An arginine on a helix stood amid the site that an antibody Fv was modeled against, on a bacterial DNA-binding protein. Nothing here was measured: the structures were predicted, and each effect on binding was a computational judgment of the modeled interface.

Target sequence: MADTAKISDLLEALDRLSPRIPVQIDLWSVREIAAYLKRSDAVVRDRIVAIPDFPPAIRLPTASGIGRGQPLWKARDVIAWAENYQERD

Starting antibody: VH: QVQLQQPGAELVKPGASVKLSCKASGYNINTYFMHWVKQRPGRGLEWIGRIFPRLGYTKYNEKFKSKATLTVDKPSSTAYMQLSSLTSEDSAVYYCARDDLFSEFIMDYWGQGTTVTVSS VL: QAVVTQESALTTSPGETVTLTCRSSTGAITNGNLVNWVQEKPDHLFTGLIGGISSRAPGVPARFSGSLIGNKAALTITGAQTEDEAIYFCALFRNETVVFGGGTKLTVL

The predicted pose of the binder on its target:
Amino acid sequence: MADTAKISDLLEALDRLSPRIPVQIDLWSVREIAAYLKRSDAVVRDRIVAIPDFPPAIRLPTASGIGRGQPLWKARDVIAWAENYQERD
Amino acid sequence: QVQLQQPGAELVKPGASVKLSCKASGYNINTYFMHWVKQRPGRGLEWIGRIFPRLGYTKYNEKFKSKATLTVDKPSSTAYMQLSSLTSEDSAVYYCARDDLFSEFIMDYWGQGTTVTVSS
Amino acid sequence: QAVVTQESALTTSPGETVTLTCRSSTGAITNGNLVNWVQEKPDHLFTGLIGGISSRAPGVPARFSGSLIGNKAALTITGAQTEDEAIYFCALFRNETVVFGGGTKLTVL
């Protein structure tokens, strides 16, 4: 039946949850940015990434070679941008 | 207490300009969008545009790009909208509304509105 | 340009449940969309009720709730009260712009 395919999908998902990439070299999707900023995916996708001084996106080529992939951002750039809102006093 | 204070009324002549004010208090104006909205009877609400005071960035509804100019005076925490070349079509109530750009609430606090009457 | 459509008028009675809807011409409204509900009472009194799809603003009575119904955003008033008689606007944030619905006049008799 589809048991091997389902197990493979589960193992791939678990592997993606286990390894951690150092933040200095990591690329974040909207979902990771949302988790970091403690905001919804919708707020990040539609509002925050459109703020004029938000870091520019990176769009890698797709596996097919047609079009561009989903946007990603350098995690270090997002963190540096967010720290501009740190209040003094 | 977040408050947005607007003058109640402005009476102006056709062809003139008017500068509407919106004084913000109870929060740091620099990190929130300020929206401007037009209301005419039977026409509902029309979004005019918004300003991000920290960067001075504006975005306008294309319908209003040649009519409205949004500015902010940061020291007085006051947003302004200038309406130019006034006609009777500009007679309306105009609101400012705060936007917490980090939340799901697009317009969480509203001013009471300024009624602009363009009279011949 | 998106067109946001609402019922023009609805009538209900005190204690009844009423649902207002908000539809976008450019596609279904989903949990990933930013839709707000705003109440207008006499003398131009605007109060934000719902942010996102279902987030109630602080101080808004629990009888107001937001949800999705099919392709539309919905505002439900469970146990309507006479002071709920007002005009209700939905606002859709898309492409850095805001589009308002035409507003629904709710009469509570």
């Amino acid at each position: 039946m589809a048991d091997t395919a389902k197990i493979s999908d589960l193992l791939e998902a678990l592997d993606r949850l286990s390894p951690r990439i150092p933040v200095q070299i990591d690329l974040w999707s909207v979902r990771e940015i949302a988790a970091y900023l403690k905001r919804s995916d919708a707020v990040v996708r539609d509002r925050i990434v459109a703020i004029p001084d938000f870091p520019p996106a990176i769009r890698l080529p797709t596996a097919s070679g047609i079009g561009r992939g989903q946007p990603l951002w350098k995690a270090r750039d997002v963190i540096a941008w967010a720290e501009n809102y740190q209040e003094r006093d | 207490q977040v408050q947005l204070q607007q003058p109640g009324a402005e009476l102006v002549k056709p062809g003139a300009s008017v500068k509407l004010s919106c004084k913000a208090s109870g929060y740091n104006i620099n990190t929130y969008f300020m929206h401007w909205v037009k209301q005419r009877p039977g026409r509902g609400l029309e979004w005019i545009g918004r300003i991000f005071p920290r960067l001075g960035y504006t975005k306008y509804n294309e319908k209003f790009k040649s009519k409205a100019t949004l500015t902010v005076d940061k020291p007085s925490s006051t947003a302004y909208m200038q309406l130019s070349s006034l006609t009777s079509e500009d007679s309306a109530v105009y609101y400012c509304a705060r936007d917490d750009l980090f939340s799901e609430f697009i317009m969480d606090y509203w001013g009471q509105g300024t009624t602009v009457t363009v009279s011949s | 340009q998106a067109v946001v459509t609402q019922e023009s008028a609805l009538t209900t009675s005190p204690g009844e449940t009423v649902t207002l809807t908000c539809r976008s011409s450019t596609g279904a409204i989903t949990n990933g969309n930013l839709v707000n509900w705003v109440q207008e009472k006499p003398d131009h009194l605007f109060t934000g009720l719902i942010g996102g799809i279902s987030s109630r603003a602080p101080g808004v009575p629990a009888r107001f709730s937001g949800s999705l119904i099919g392709n539309k955003a919905a505002l439900t008033i469970t146990g309507a009260q006479t002071e709920d008689e007002a005009i209700y606007f939905c606002a859709l944030f898309r492409n850095e712009t805001v589009v308002f619905g035409g507003g629904t006049k709710l009469t509570v008799l």

That arginine was Arg47, and near it lay a nonpolar patch formed by Ile48, Ile51, Trp81 and Tyr85. Target residues carry no prefix, whereas H: and L: mark the antibody's heavy and light chains, each numbered sequentially rather than by an antibody convention. Every round edited the current lead, initially the starting antibody.

Round 1 combined H:p.Leu55Ile in CDR-H2 with L:p.Glu96Gln in CDR-L3. The leucine had rested against Pro52 and Asp53, the glutamate against Ala50. As modeled, the pair appeared to enhance binding, and both edits were carried forward. H:Ile55 and L:Gln96 kept those contacts, the glutamine added a hydrogen bond to the Asp46 backbone, and H:Phe33 reached Ile51. Replacing an acid near Asp46 with a neutral hydrogen-bond donor plausibly helped, although neither edit was tested alone.

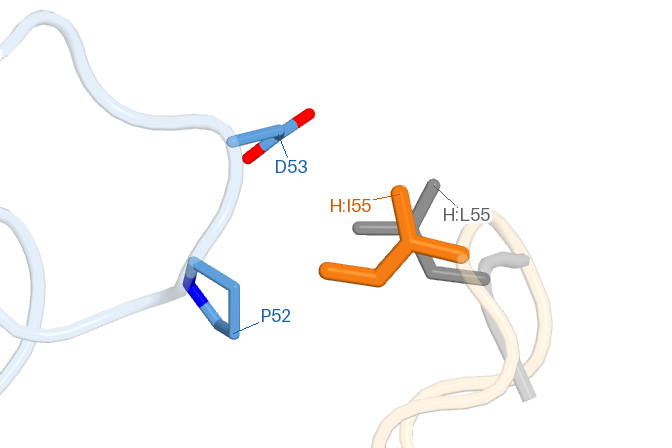
H:p.Leu55Ile is shown beside Pro52 and Asp53, with the old side chain gray, the new one orange and target residues blue. The close-ups each come from a single predicted structure, whose polar contacts are dashed; some don't hold up in repeat predictions, and the text doesn't count them.

Round 2 introduced H:p.Phe52Met in CDR-H2, where the ring had lain against Tyr85. Compared with the current lead, the variant showed a loss of predicted affinity. Methionine touched both Ile51 and Tyr85, but H:Phe33 lost Ile51 and H:Leu101 no longer packed against Arg47. The flexible chain may have supported its neighbors less well than the ring.

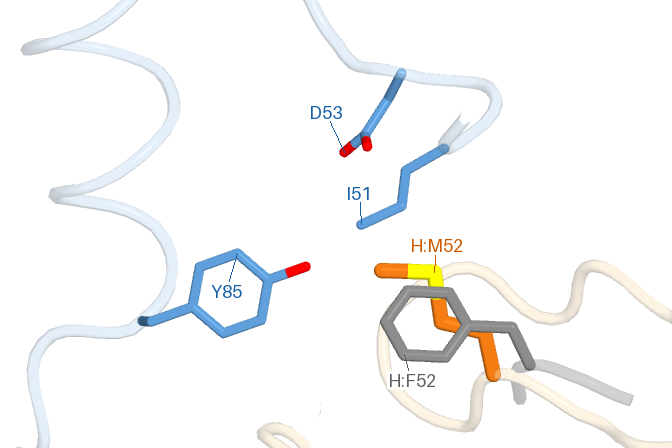
H:p.Phe52Met is shown with Ile51, Asp53 and Tyr85.

Round 3 made H:p.Asp99Tyr in CDR-H3, replacing Arg47's salt-bridge partner. The prediction was that this variant might well bind far less tightly than the current lead. It could not be placed reliably on the target. Tyrosine removed the charge and added bulk, either of which could have been responsible.

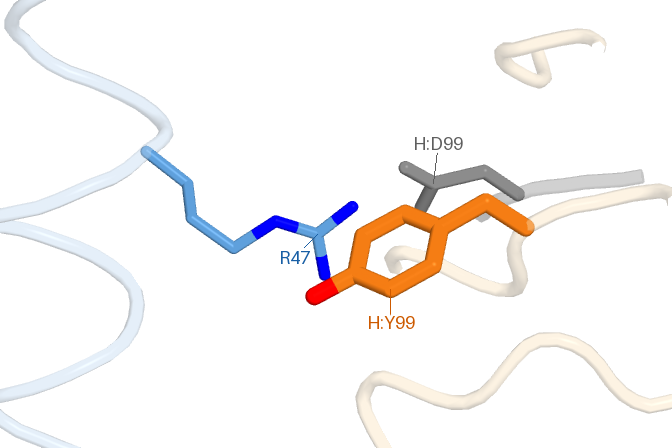
H:p.Asp99Tyr is shown near Arg47, with the variant laid onto the earlier design's pose.

Round 4 paired H:p.Leu101Phe in CDR-H3 with L:p.Leu34Val in CDR-L1. H:Leu101 had nestled among Arg47, Ile48, Ile51 and Trp81, while L:Leu34 had covered Ala42, Val43 and Arg47. The computed call on binding was unfavorable, and the modeled arrangement was uncertain. One side chain had grown and the other had shrunk, so their effects could not be separated.

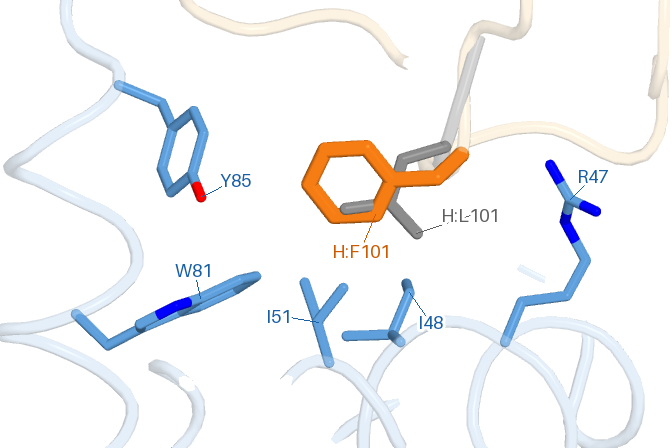
H:p.Leu101Phe is shown with Arg47, Ile48, Ile51, Trp81 and Tyr85.

Round 5 joined H:p.Arg54Trp in CDR-H2 to H:p.Leu101Ala. The arginine had formed a salt bridge with Asp53 and leaned on Tyr85, and the leucine had occupied the nonpolar patch. Predicted binding after these edits was weaker. No trustworthy pose emerged, leaving both the lost charge and the reduced packing as possible causes.

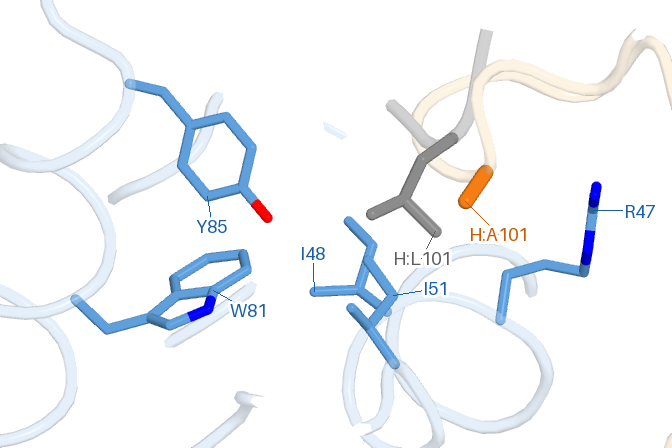
H:p.Leu101Ala is shown with Arg47, Ile48, Ile51, Trp81 and Tyr85.

Round 6 returned to the aspartate paired with Arg47, using H:p.Asp99Ser. Predicted binding was sharply down, and the complex was poorly defined. Because serine is small, bulk alone could not explain both results at this position, which pointed toward the missing negative charge.

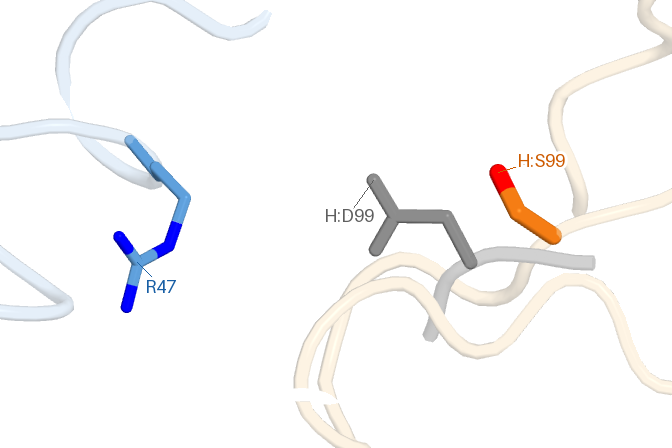
H:p.Asp99Ser is shown beside Arg47.

Round 7 tested L:p.Leu34Val alone, shortening the side chain over Ala42, Val43 and Arg47. In the model it appeared to impair binding severely, with no dependable placement of the antibody. Valine probably lacked the reach to cover this helix. The edit could therefore have accounted for the loss in round 4, although why that pair fared less badly was unexplained.

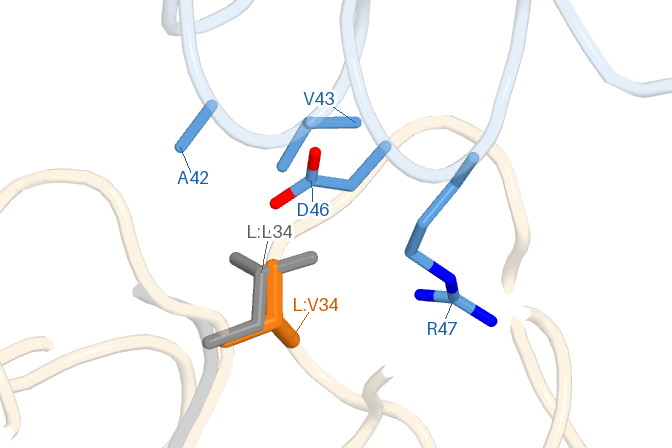
L:p.Leu34Val is shown with Ala42, Val43, Asp46 and Arg47.

Round 8 made H:p.Phe102His in CDR-H3. The phenylalanine had packed against Arg39, Ile48, Trp81 and Tyr85, with a backbone hydrogen bond to Arg39. Relative to the current lead, the variant showed a large loss of predicted affinity, and its pose was unresolved. A smaller, more polar ring presumably suited these largely nonpolar surroundings poorly.

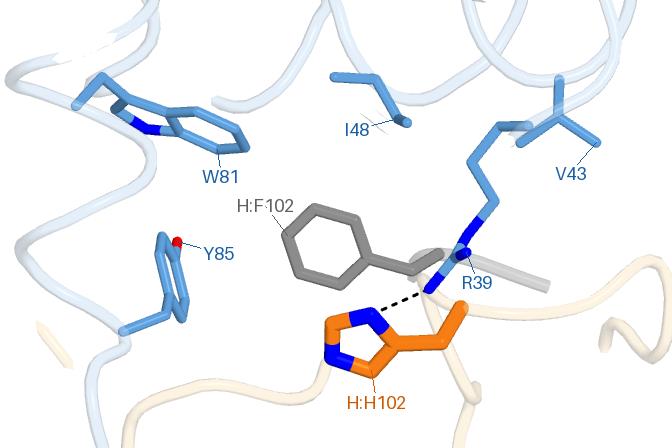
H:p.Phe102His is shown with Arg39, Val43, Ile48, Trp81 and Tyr85.

Round 9 introduced H:p.Arg54Gly, removing the side chain that met Asp53 and Tyr85. Taken alone, this edit was expected to leave the antibody binding far less tightly. The model settled on no convincing complex. Glycine offered neither polar side-chain contacts nor packing, and may also have loosened CDR-H2.

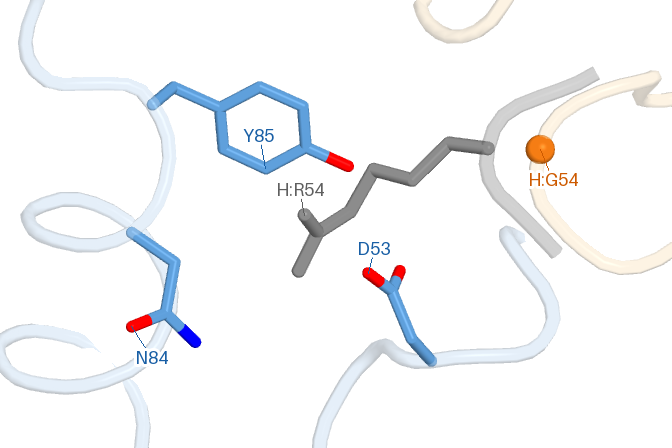
H:p.Arg54Gly is shown with Asp53, Asn84 and Tyr85.

Round 10 combined H:p.Phe33Arg in CDR-H1 with H:p.Ser103Leu in CDR-H3. The ring had touched Ile51, and the serine had made a backbone hydrogen bond with Arg47. The computed verdict on binding was strongly unfavorable, and the pose was doubtful. A positive charge near Ile51 and Arg47 might have been unwelcome, or leucine might have crowded the loop.

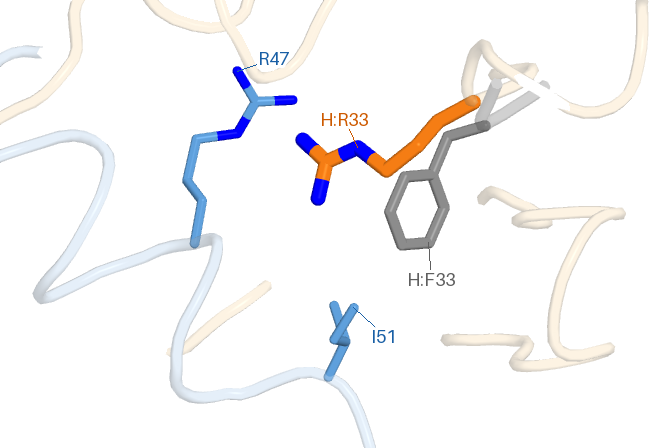
H:p.Phe33Arg is shown with Arg47 and Ile51, with the variant laid onto the earlier design's pose.

Round 11 tried H:p.Asp99His, again at the salt bridge to Arg47. Modeled binding afterward was much weaker, with no reliable orientation. Tyrosine, serine and histidine differ in size and can all form hydrogen bonds, but none supplies a carboxylate, the likeliest requirement here.

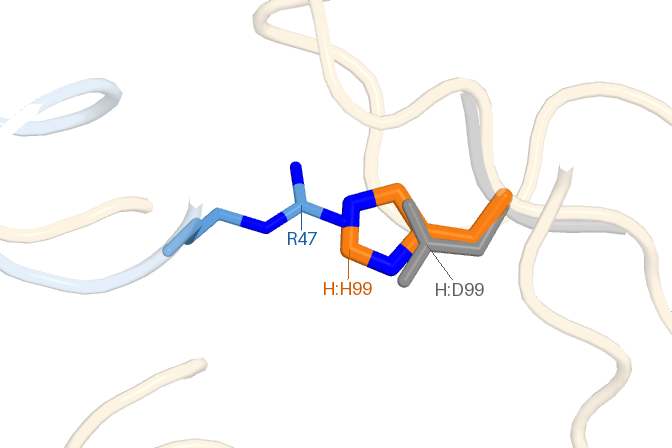
H:p.Asp99His is shown near Arg47, with the variant laid onto the earlier design's pose.

Round 12 made H:p.Phe105Asn and H:p.Ile106Val in CDR-H3. The phenylalanine had only grazed Arg47, and the isoleucine had no consistent target contact. Predicted binding fell steeply, and the antibody's position became uncertain. Direct contacts did not explain this, but one or both residues may have braced the loop.

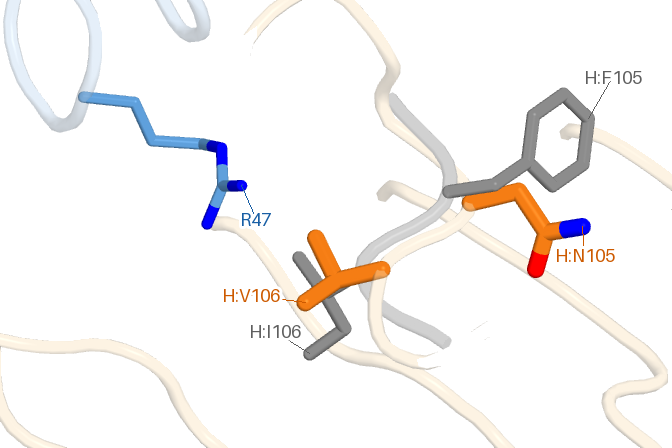
H:p.Phe105Asn and H:p.Ile106Val are shown with Arg47.

Round 13 introduced H:p.Ile29Ser at a CDR-H1 position with no lasting hold on the target. As modeled, it appeared to enhance binding, and the variant became the current lead. Serine also stayed clear of the target, but neighboring H:Asn28 gained a hydrogen bond to Glu87, while H:Phe52 left Tyr85. The benefit was probably indirect, through a repositioned loop.

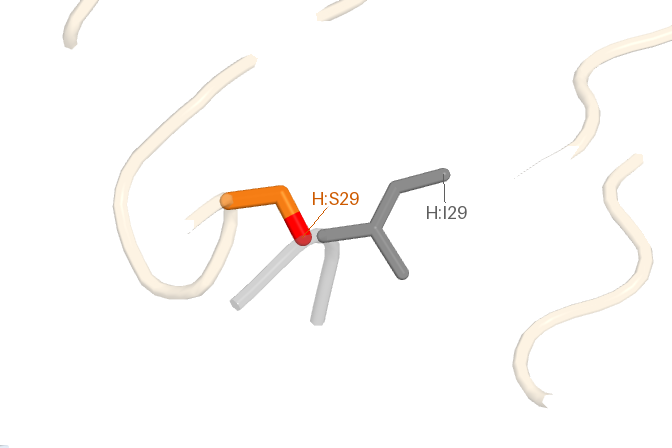
H:p.Ile29Ser is shown with no target residue close enough to be drawn.

Round 14 made H:p.Asp100Glu in CDR-H3, where the aspartate had shared a backbone hydrogen bond with Arg47. Against the current lead, the variant showed a large gain in predicted affinity, and the edit was kept. That bond persisted, and H:Glu104 gained a hydrogen bond to Ser40. The longer acid may have let the loop settle better, though the contacts hardly explained so large an effect.

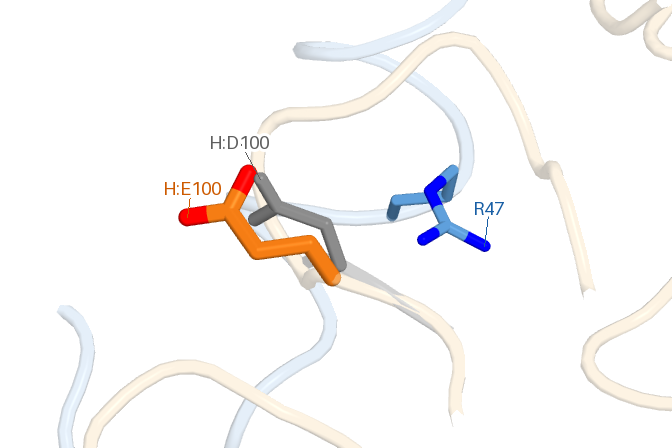
H:p.Asp100Glu is shown beside Arg47.

Round 15 tested H:p.Ser103Arg, replacing another of Arg47's backbone hydrogen-bond partners. The model suggested that this variant might well bind less tightly than the current lead. The new arginine merely brushed Arg39, Val43 and Arg47. Backbone bonds to Arg47 vanished here and at H:Leu101, as did packing of H:Phe102 on Arg39 and H:Glu104 on Val43. Bulk may have displaced the loop, consistent with the leucine in round 10, and charge repulsion could have added to it.

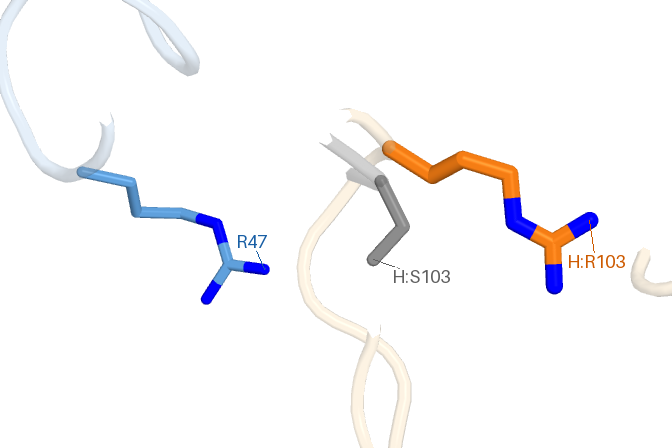
H:p.Ser103Arg is shown beside Arg47.

Round 16 paired H:p.Leu101Trp with L:p.Gly32Phe in CDR-L1. The leucine had contacted Arg47, Ile48, Ile51 and Trp81, and the glycine's backbone had bonded to Arg45. The computed call on binding was strongly unfavorable. Both positions kept their backbone hydrogen bonds, but tryptophan traded packing on Arg47 for Tyr85, which H:Phe102 lost. H:Arg54 regained its salt bridge with Asp53 while losing a bond to the Asn84 backbone. Crowding of the patch was plausible, although neither edit was isolated.

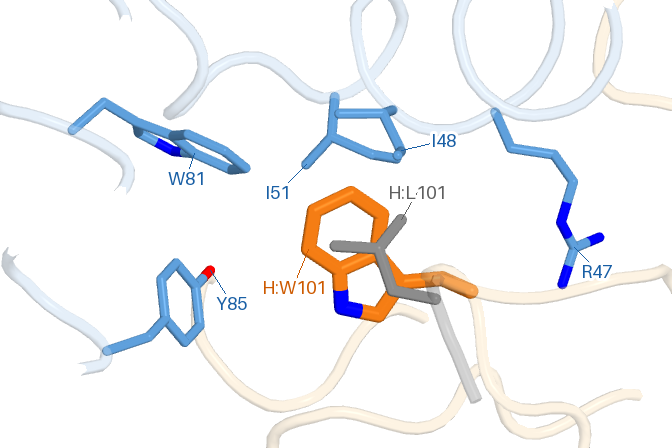
H:p.Leu101Trp is shown with Arg47, Ile48, Ile51, Trp81 and Tyr85.

Round 17 made L:p.Gly32Gln, again where the backbone met Arg45. Predicted binding was about the same, so the current lead stood. Glutamine kept the backbone bond and added another hydrogen bond to Arg45, which perhaps gained little over bonding to water.

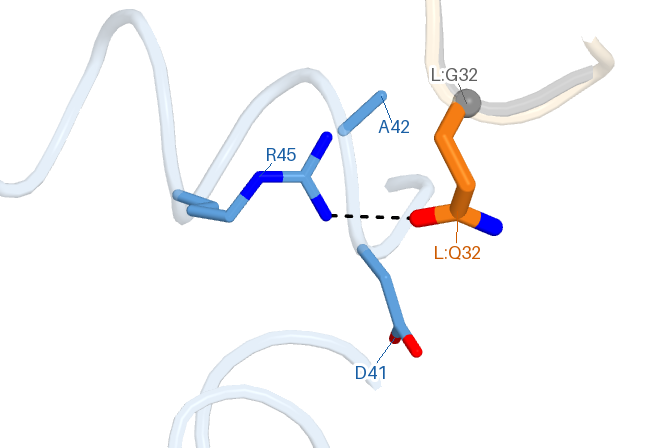
L:p.Gly32Gln is shown with Asp41, Ala42 and Arg45.

The best design was therefore that of round 14, carrying H:p.Ile29Ser, H:p.Leu55Ile, H:p.Asp100Glu and L:p.Glu96Gln. It was predicted to bind far better than the starting antibody, with a confidently modeled interface.

Final antibody: VH: QVQLQQPGAELVKPGASVKLSCKASGYNSNTYFMHWVKQRPGRGLEWIGRIFPRIGYTKYNEKFKSKATLTVDKPSSTAYMQLSSLTSEDSAVYYCARDELFSEFIMDYWGQGTTVTVSS VL: QAVVTQESALTTSPGETVTLTCRSSTGAITNGNLVNWVQEKPDHLFTGLIGGISSRAPGVPARFSGSLIGNKAALTITGAQTEDEAIYFCALFRNQTVVFGGGTKLTVL

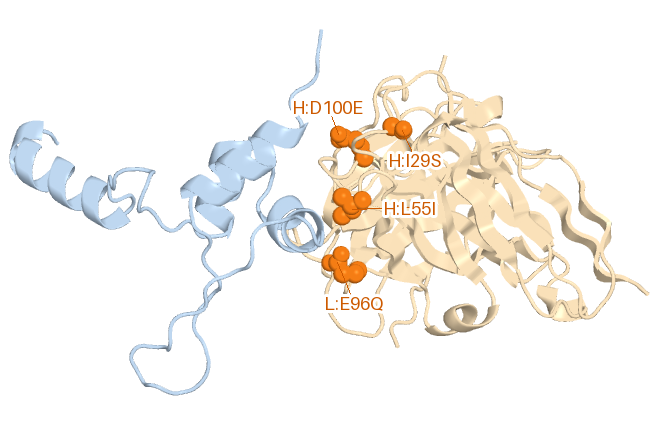
The whole final complex is shown with the target pale blue, the antibody pale orange and side chains that differ from the start as orange spheres.

The predictions favored a binder built around Arg47, with H:Asp99 supplying the opposite charge, H:Glu100 and a small H:Ser103 making backbone hydrogen bonds, and L:Leu34 covering the helix. At the nonpolar patch they favored H:Phe102 and H:Phe52, together with H:Leu101, although that leucine was never changed alone. Around the rim they favored the long, polar H:Arg54 by Asn84 and Tyr85, serine at H:29, and H:Ile55 together with the neutral L:Gln96. They argued against removing the acid at H:99, shortening L:Leu34, making H:Phe102 polar, enlarging H:Ser103, or trimming H:Phe105 and H:Ile106 together. An added contact did not by itself predict tighter binding, particularly when neighboring residues lost theirs.